Side-chain replacements in a minibinder against a LamG-like jellyroll protein

The target is the LamG-like jellyroll fold domain-containing protein from Poribacteria bacterium.

Target sequence: MRPAIAVLLMAAGISAWAVDPTVVLYMPFDDPPEGDLVRDLSIYGNHGRIIGGVKWRKDGKFGGAMEFLGNGKIEIPHSESLDLSKEMTLQIWFKTEVPQKGRFLLYKVHIGAGRNYEWGIYLTGGSKTVSMYVVDPSDQVKFVSGNGNWGDGEWHFLTGTYDGEKLRCYIDGELAGEVDWSRDVRRSEGPVVIGTWGGNFFTGMLDEARILKVALSPEQIKREYESGYETSPVDPAGDLPTMWGEIKGGGLIPR

Starting binder sequence: MTVANFRIELATDKKISESDYQSGRNLLDSIEEDEEDSPENLVEILSEVANQFKLKFEDQSGEDGPSKEAAKAAAELMIKLIEKLL

The predicted pose of the binder on its target:
């Protein structure tokens, strides 16, 4: 694919991420919701619905964001594109000054026996612990966690990945933990939920929710933390060099 | 073994990696610093750690439920047990 095609797409106001089939959910929260509808900008159209106290704010990490008032969530119906099992990346920016009870940011609900989740990324431990969790078909859980001070009123970027062999947790673009895991993640028709788990509700700001069906590399995650997602290179055929920085420095259109 | 109102036992002698241990340790350490969670939420954390490290974990608290002190004591015991799997 010629670099001129990527430049033409961006000049026409089409973001490079809009054609990436590995992105199965992208909620940048840049526009106010349409009633309770929250739009997914991925090609799969996994739109969500606000339930309870969630308000749009113009002053997010990148453009707008959603403020969670401690009694609300965004619920995204199940679809085949969200039915992840073998590889994934889960990402969200958050900001809070409230010690968070329970475990919540983004997860897939499990419908069936056993634990009520399949995979997710969580802020817990009074906002001192970030985690990624997965559960296999035998209700065996695996998690990886990182400790710090994430309820300090600053924006933080949480990423969890599963690549078929390892489960990893990243915070602010840096690896916070990794563990071996090589089992399929269990599946059901449960929804994806942002902002709550088990009756515990997030209080604070969330921005840039993303789900991918592949595991991003540490280098890609660090670039996203430093530069934002929409400025990341696109490799539409897998044949282009990773010298996207030359095009990027020459004229990427800001969001 | 019984700590406070919990019975906690190793159910495996399979060794774990240092990275597995550190992930479990990180989550269990967060229980000490969590002044805002209910005892029930802390017990859920203990249950997830027990599942991951194959500990038998039984809550013997009765109708009054667990206390925060009991959950913290259980976390300390779990750290010691999973350390034996290194």
């Amino acid at each position: 694919m010629r670099p001129a095609i990527a430049v033409l797409l961006m000049a026409a106001g089409i973001s490079a991420w809009a054609v990436d089939p590995t992105v199965v959910l992208y909620m940048p929260f840049d526009d106010p919701p349409e009633g309770d509808l929250v739009r997914d900008l991925s090609i799969y159209g996994n739109h969500g619905r606000i339930i309870g106290g969630v308000k749009w704010r113009k002053d997010g990490k990148f453009g707008g964001a959603m403020e969670f008032l401690g009694n609300g969530k965004i619920e995204i119906p199940h679809s085949e594109s969200l039915d992840l099992s073998k590889e994934m990346t889960l990402q969200i920016w958050f900001k809070t000054e409230v010690p968070q009870k329970g475990r919540f940011l983004l997860y897939k609900v499990h419908i069936g026996a056993g634990r009520n989740y399949e995979w997710g990324i969580y802020l817990t431990g009074g906002s001192k612990t970030v985690s990624m969790y997965v559960v296999d078909p035998s209700d065996q859980v695996k998690f990886v966690s990182g400790n710090g001070n994430w309820g300090d009123g600053e924006w933080h970027f949480l990423t969890g990945t599963y690549d078929g062999e390892k489960l990893r947790c990243y915070i602010d673009g840096e690896l916070a933990g990794e563990v071996d895991w090589s089992r399929d993640v269990r599946r059901s028709e449960g929804p994806v939920v942002i902002g709550t788990w088990g009756g515990n509700f997030f209080t604070g700001m969330l921005d840039e929710a993303r789900i991918l069906k592949v595991a991003l590399s540490p280098e890609q995650i660090k670039r996203e933390y430093e530069s934002g997602y929409e400025t990341s290179p696109v490799d539409p055929a897998g044949d282009l060099p990773t010298m996207w920085g030359e095009i990027k420095g020459g004229g990427l259109i800001p969001r | 073994m019984t700590v406070a109102n919990f019975r906690i036992e190793l159910a495996t002698d399979k060794k774990i990696s240092e990275s597995d241990y550190q992930s479990g340790r990180n989550l269990l350490d967060s229980i000490e610093e969590d002044e805002e969670d209910s005892p029930e939420n802390l017990v859920e954390i203990l249950s997830e750690v027990a599942n991951q490290f194959k500990l038998k974990f039984e809550d013997q608290s009765g109708e009054d439920g667990p206390s925060k002190e009991a959950a913290k004591a259980a976390a300390e015991l779990m750290i010691k047990l999973i350390e034996k799997l290194l």

All structures and outcomes here come from computation, and none from experiment.

1. Could D34H+I45S boost the binder's affinity for the target? No, the pair is predicted to reduce binding. One replacement removes a negative charge from a binder loop, and the other puts a small polar side chain in place of a hydrophobic one in helix 2. Neither design can be placed reliably on the target, so contacts cannot tell us which replacement matters.

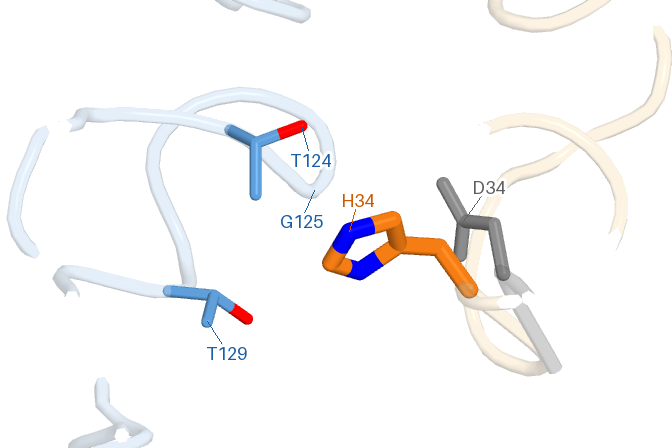
D34H near target T124, G125 and T129, with the old binder laid onto the new pose; the old side chain is gray, the new one orange and the target's residues blue. Here and below, any dashes link polar atoms that lie close in one sampled model; the text follows the consensus of the predictions, so the two can differ.

2. Is the starting binder improved by Q52L? It appears not; predicted binding worsens. Leucine keeps roughly the bulk of this helix 2 glutamine but gives up its ability to form side-chain hydrogen bonds. The binder's position remains uncertain, so we cannot point to a particular lost bond.

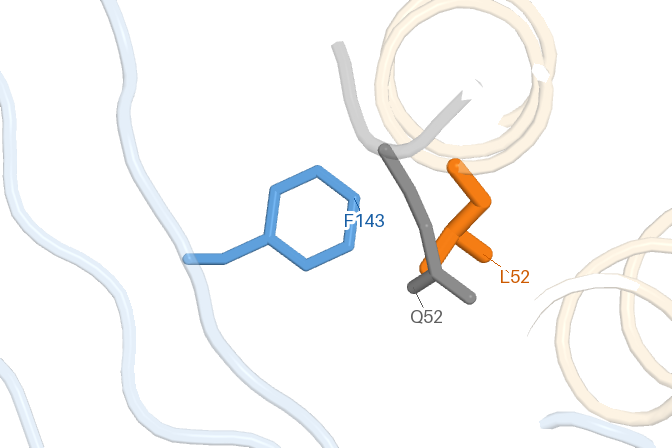
Q52L beside target F143, with the old binder overlaid on the new pose.

3. Would you expect D20Y+L27F to loosen the binder's hold on the target? Yes, the modelled hold loosens. Both replacements put aromatic rings on helix 1, and one also removes a charge. Such rings can bury a lot of surface, but no dependable interface emerges here to explain the result.

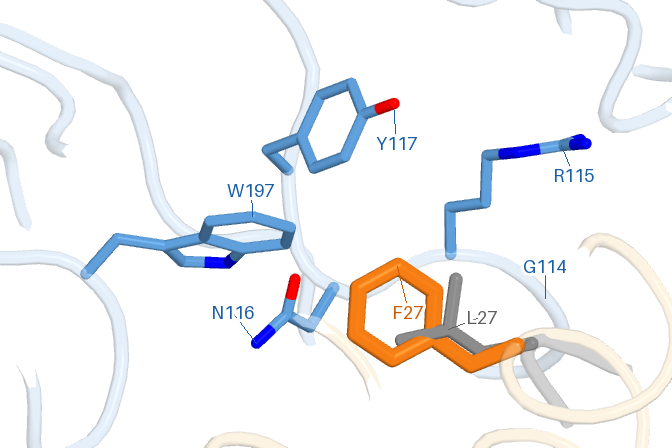
L27F among target G114, R115, N116, Y117 and W197, with the old binder laid onto the new pose.

4. Could D34Q strengthen binding? No, it is expected to weaken it. The binder's loop aspartate becomes a longer, neutral amide, this time with no accompanying change. Both variants at this position remove the acid and fare worse, which hints that the charge is useful, although there are no trustworthy contacts to confirm it.

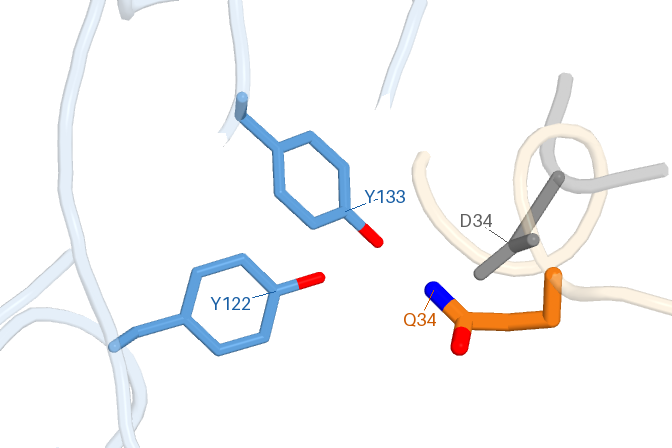
D34Q with target Y122 and Y133, the old binder superimposed on the new pose.

5. Does Q52M make this a better binder? Apparently not; computed binding worsens. Methionine is more flexible than leucine, yet it too replaces a polar amide with a hydrophobic group. The amide may be what both variants miss, but that is a tentative inference while the binding arrangement is unsettled.

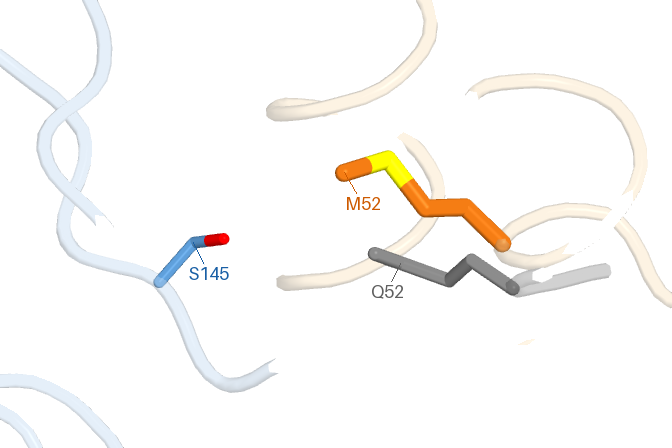
Q52M near target S145, with the old binder overlaid on the new pose.

6. Would N51K loosen the binder's grip? Yes, it is predicted to. A long, positively charged side chain replaces a short, neutral one on helix 2. The model cannot place either version with confidence, so we cannot separate the effect of length from that of charge.

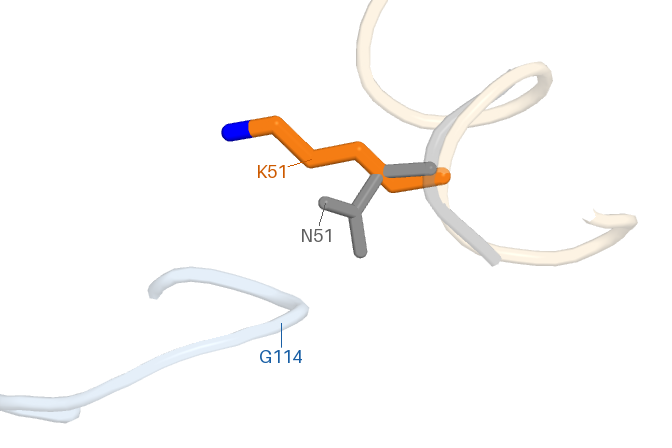
N51K near target G114, with the old binder laid onto the new pose.

7. Could S23F raise the binder's affinity? No, predicted affinity falls. A small hydroxyl side chain on helix 1 gives way to a bulky ring, again with no reliable contacts to account for the outcome. The starting design remains the parent sequence, the best so far and the one on which the next variant is built.

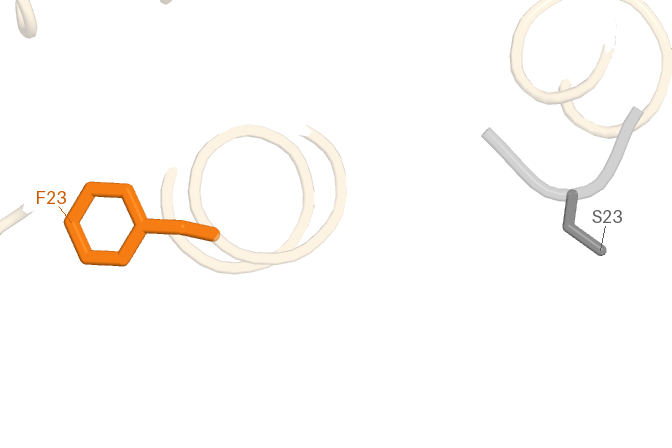
S23F with the old binder superimposed on the new pose and no target residue close enough to draw.

8. Is the binder improved by E76K? It appears so; predicted binding strengthens, and this variant becomes the parent sequence. The replacement reverses a charge on helix 3, and the binder now adopts a definite position on the target. Yet its K76 makes no consistent contact with the target, so direct contacts do not explain the gain. An indirect effect, through overall charge or the binder's own fold, is possible.

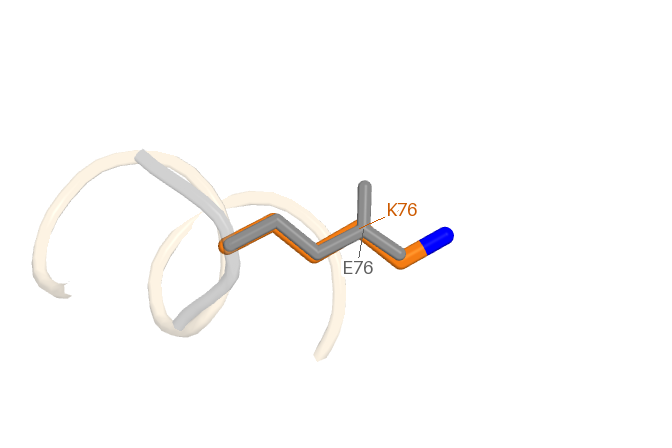
E76K, with no target residue near enough to be shown.

9. Would you expect N51S to loosen the hold? No, the modelled hold tightens, and S51 joins the parent sequence. The binder's N51 lies against target R115, Q140 and V141, hydrogen bonding to Q140 and to the backbone of D139 and V141. Serine keeps only the packing against V141 and the bond to its backbone. Meanwhile, binder S23 and N26 gain hydrogen bonds to target S145, and target R115 switches its salt bridge from binder E48 to E44. The smaller side chain may let helices 1 and 2 settle more favorably, which would also fit the poorer showing of the long lysine here.

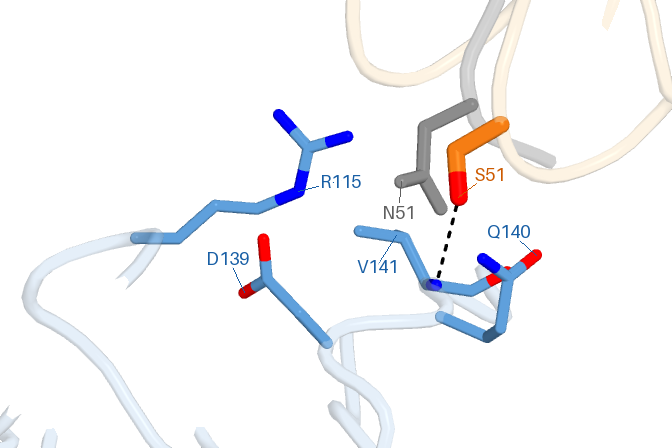
N51S with target R115, D139, Q140 and V141.

10. Could E48Q+V49I boost affinity? Yes, the pair is predicted to boost it, and both helix 2 replacements are carried forward. Binder Q48 gives up the glutamate's salt bridge with target R103, but keeps the hydrogen bonds to Y117 and Y133 and extends its packing from Y133 and V141 to F143. Binder I49 rests on target F143 as valine does, with an extra carbon to offer. Elsewhere, binder E33 and D34 gain packing against target loops, while D20 loses a salt bridge and N26 and D37 lose hydrogen bonds to the target's backbone. A neutral amide may be easier to bury among aromatic rings than an acid, and isoleucine may fill the space better, but neither replacement is tested alone.

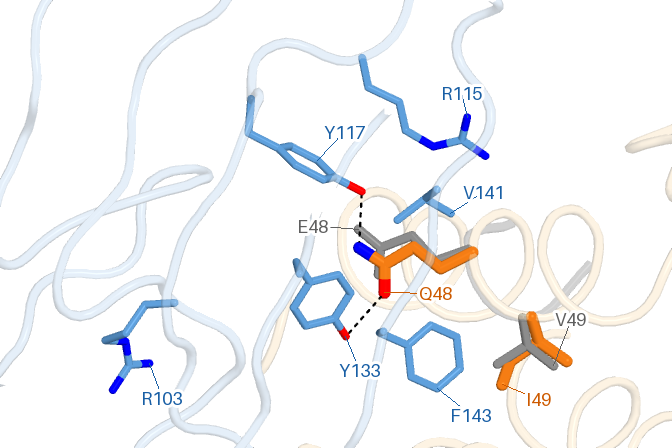
E48Q+V49I with target R103, R115, Y117, Y133, V141 and F143.

11. Is the parent sequence improved by E33D+Q52E? It appears not; predicted binding worsens sharply, and the binder no longer has a well-defined position. In the parent sequence, E33 on helix 1 touches target G125 and forms a salt bridge with K128, while binder Q52 lies against target K142 and F143 and hydrogen bonds to the F143 backbone. Aspartate may be too short to reach the lysine, and glutamate lacks the amide's ability to donate a hydrogen bond. A need for that amide would fit Q52L and Q52M as well, but either replacement could be responsible here. Neither is kept.

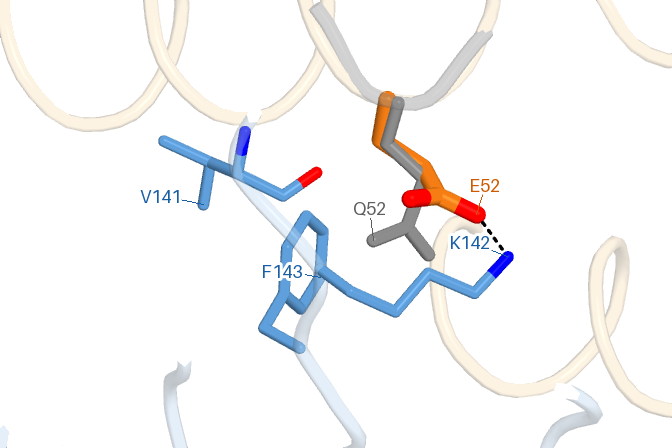
Q52E beside target V141, K142 and F143.

12. Would you expect N41F+E44L to weaken the binder's hold? No, the computed hold tightens, and both replacements enter the parent sequence. On helix 2, N41 touches target W197 and hydrogen bonds to the G198 backbone, whereas F41 spreads across target G102, F104, Y122, W197 and N200. Binder L44 gives up the glutamate's salt bridge with target R115 and its hydrogen bond to Y117, and nestles against F104, Y117 and W197. Binder D20 also regains its salt bridge with target K142. This aromatic patch seems to reward hydrophobic cover more than the polar bonds it displaces, although the credit cannot be divided between the two replacements.

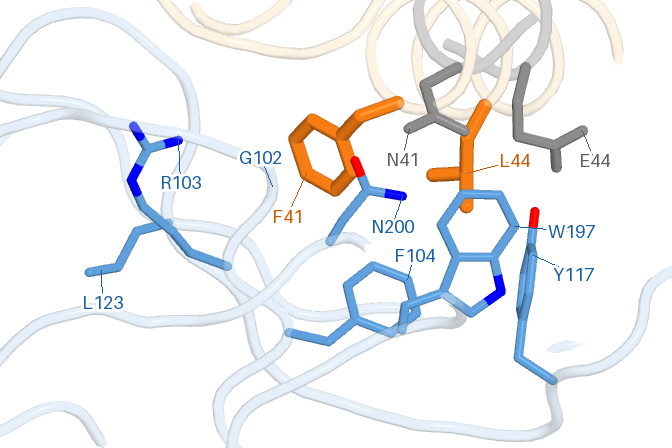
N41F+E44L among target residues including G102, F104, Y117, W197 and N200.

13. Could E40I increase affinity? No, it is predicted to reduce binding greatly, so E40 stays. This helix 2 glutamate only grazes target W197, yet with isoleucine in its place the binder's position becomes uncertain. So slight a contact does not explain so large a loss. Perhaps the position is exposed to water and suits a charge, or the branched isoleucine disturbs the start of the helix.

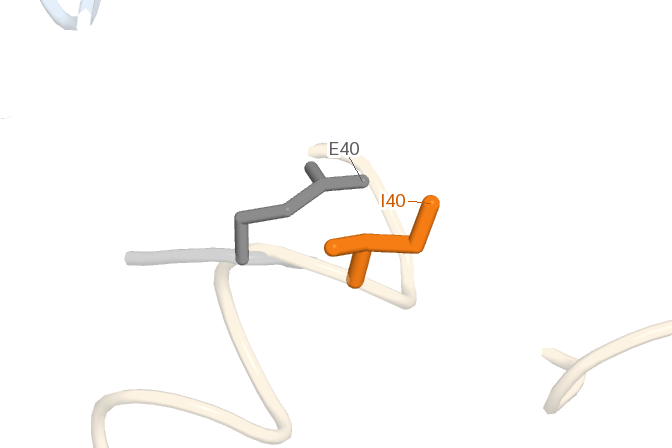
E40I, with no target residue close enough to draw.

14. Would I45S, on its own, loosen the hold? Yes, the predicted hold loosens greatly, and the parent sequence stands. The binder's I45, on helix 2, sits against target Y122 and T124, whereas serine only brushes Y122. Binder E33 loses its salt bridge with target K128, and binder D37 and S38 lose hydrogen bonds to target G125 and N200, respectively. New loop contacts with target P99 and N200 do not compensate. Isoleucine probably supplies hydrophobic bulk that seats the helix, a reading consistent with the decline of D34H+I45S.

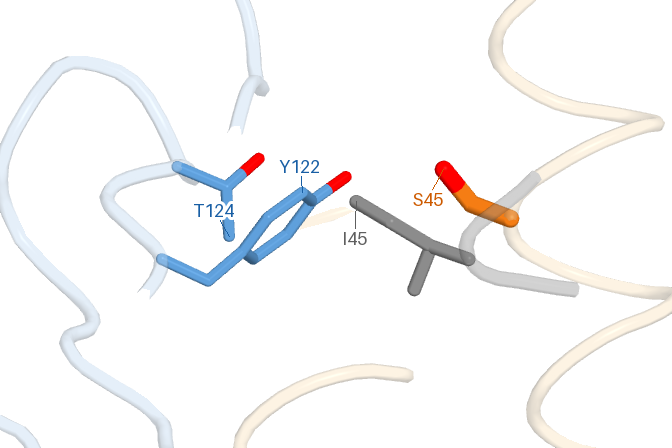
I45S with target Y122 and T124.

The best design overall is variant 12, which carries N41F+E44L+E48Q+V49I+N51S+E76K and is predicted to bind far better than the starting design.

Final binder sequence: MTVANFRIELATDKKISESDYQSGRNLLDSIEEDEEDSPEFLVLILSQIASQFKLKFEDQSGEDGPSKEAAKAAAKLMIKLIEKLL

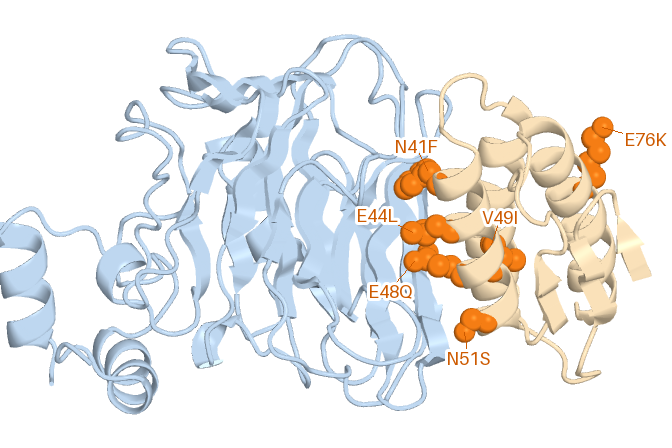
The whole final complex, with the target pale blue, the binder pale orange and the side chains that differ from the start as orange spheres.

What, then, does this target want from a binder? The predictions favor a helix 2 with substantial hydrophobic side chains: F41, L44 and I45 cover the target's aromatic patch of F104, Y117, Y122 and W197, while binder I49 and F53 meet target F143. Beside them, neutral polar groups are favored, with binder Q48 bonding to target tyrosines, and a small S51 and the amide of Q52 bonding to the target's strand backbone at V141 and F143.

Polar contacts surround this core in the model. Binder S23 and N26 hydrogen bond to target S145, and the binder's acidic D20, E33 and D37 pair with target K142, K128 and R103, respectively. Lysine is preferred to glutamate at binder position 76, despite having no steady partner. The predictions argue against shrinking the binder's I45 to serine, putting isoleucine at the peripheral position 40, or shortening E33 while turning Q52 into an acid.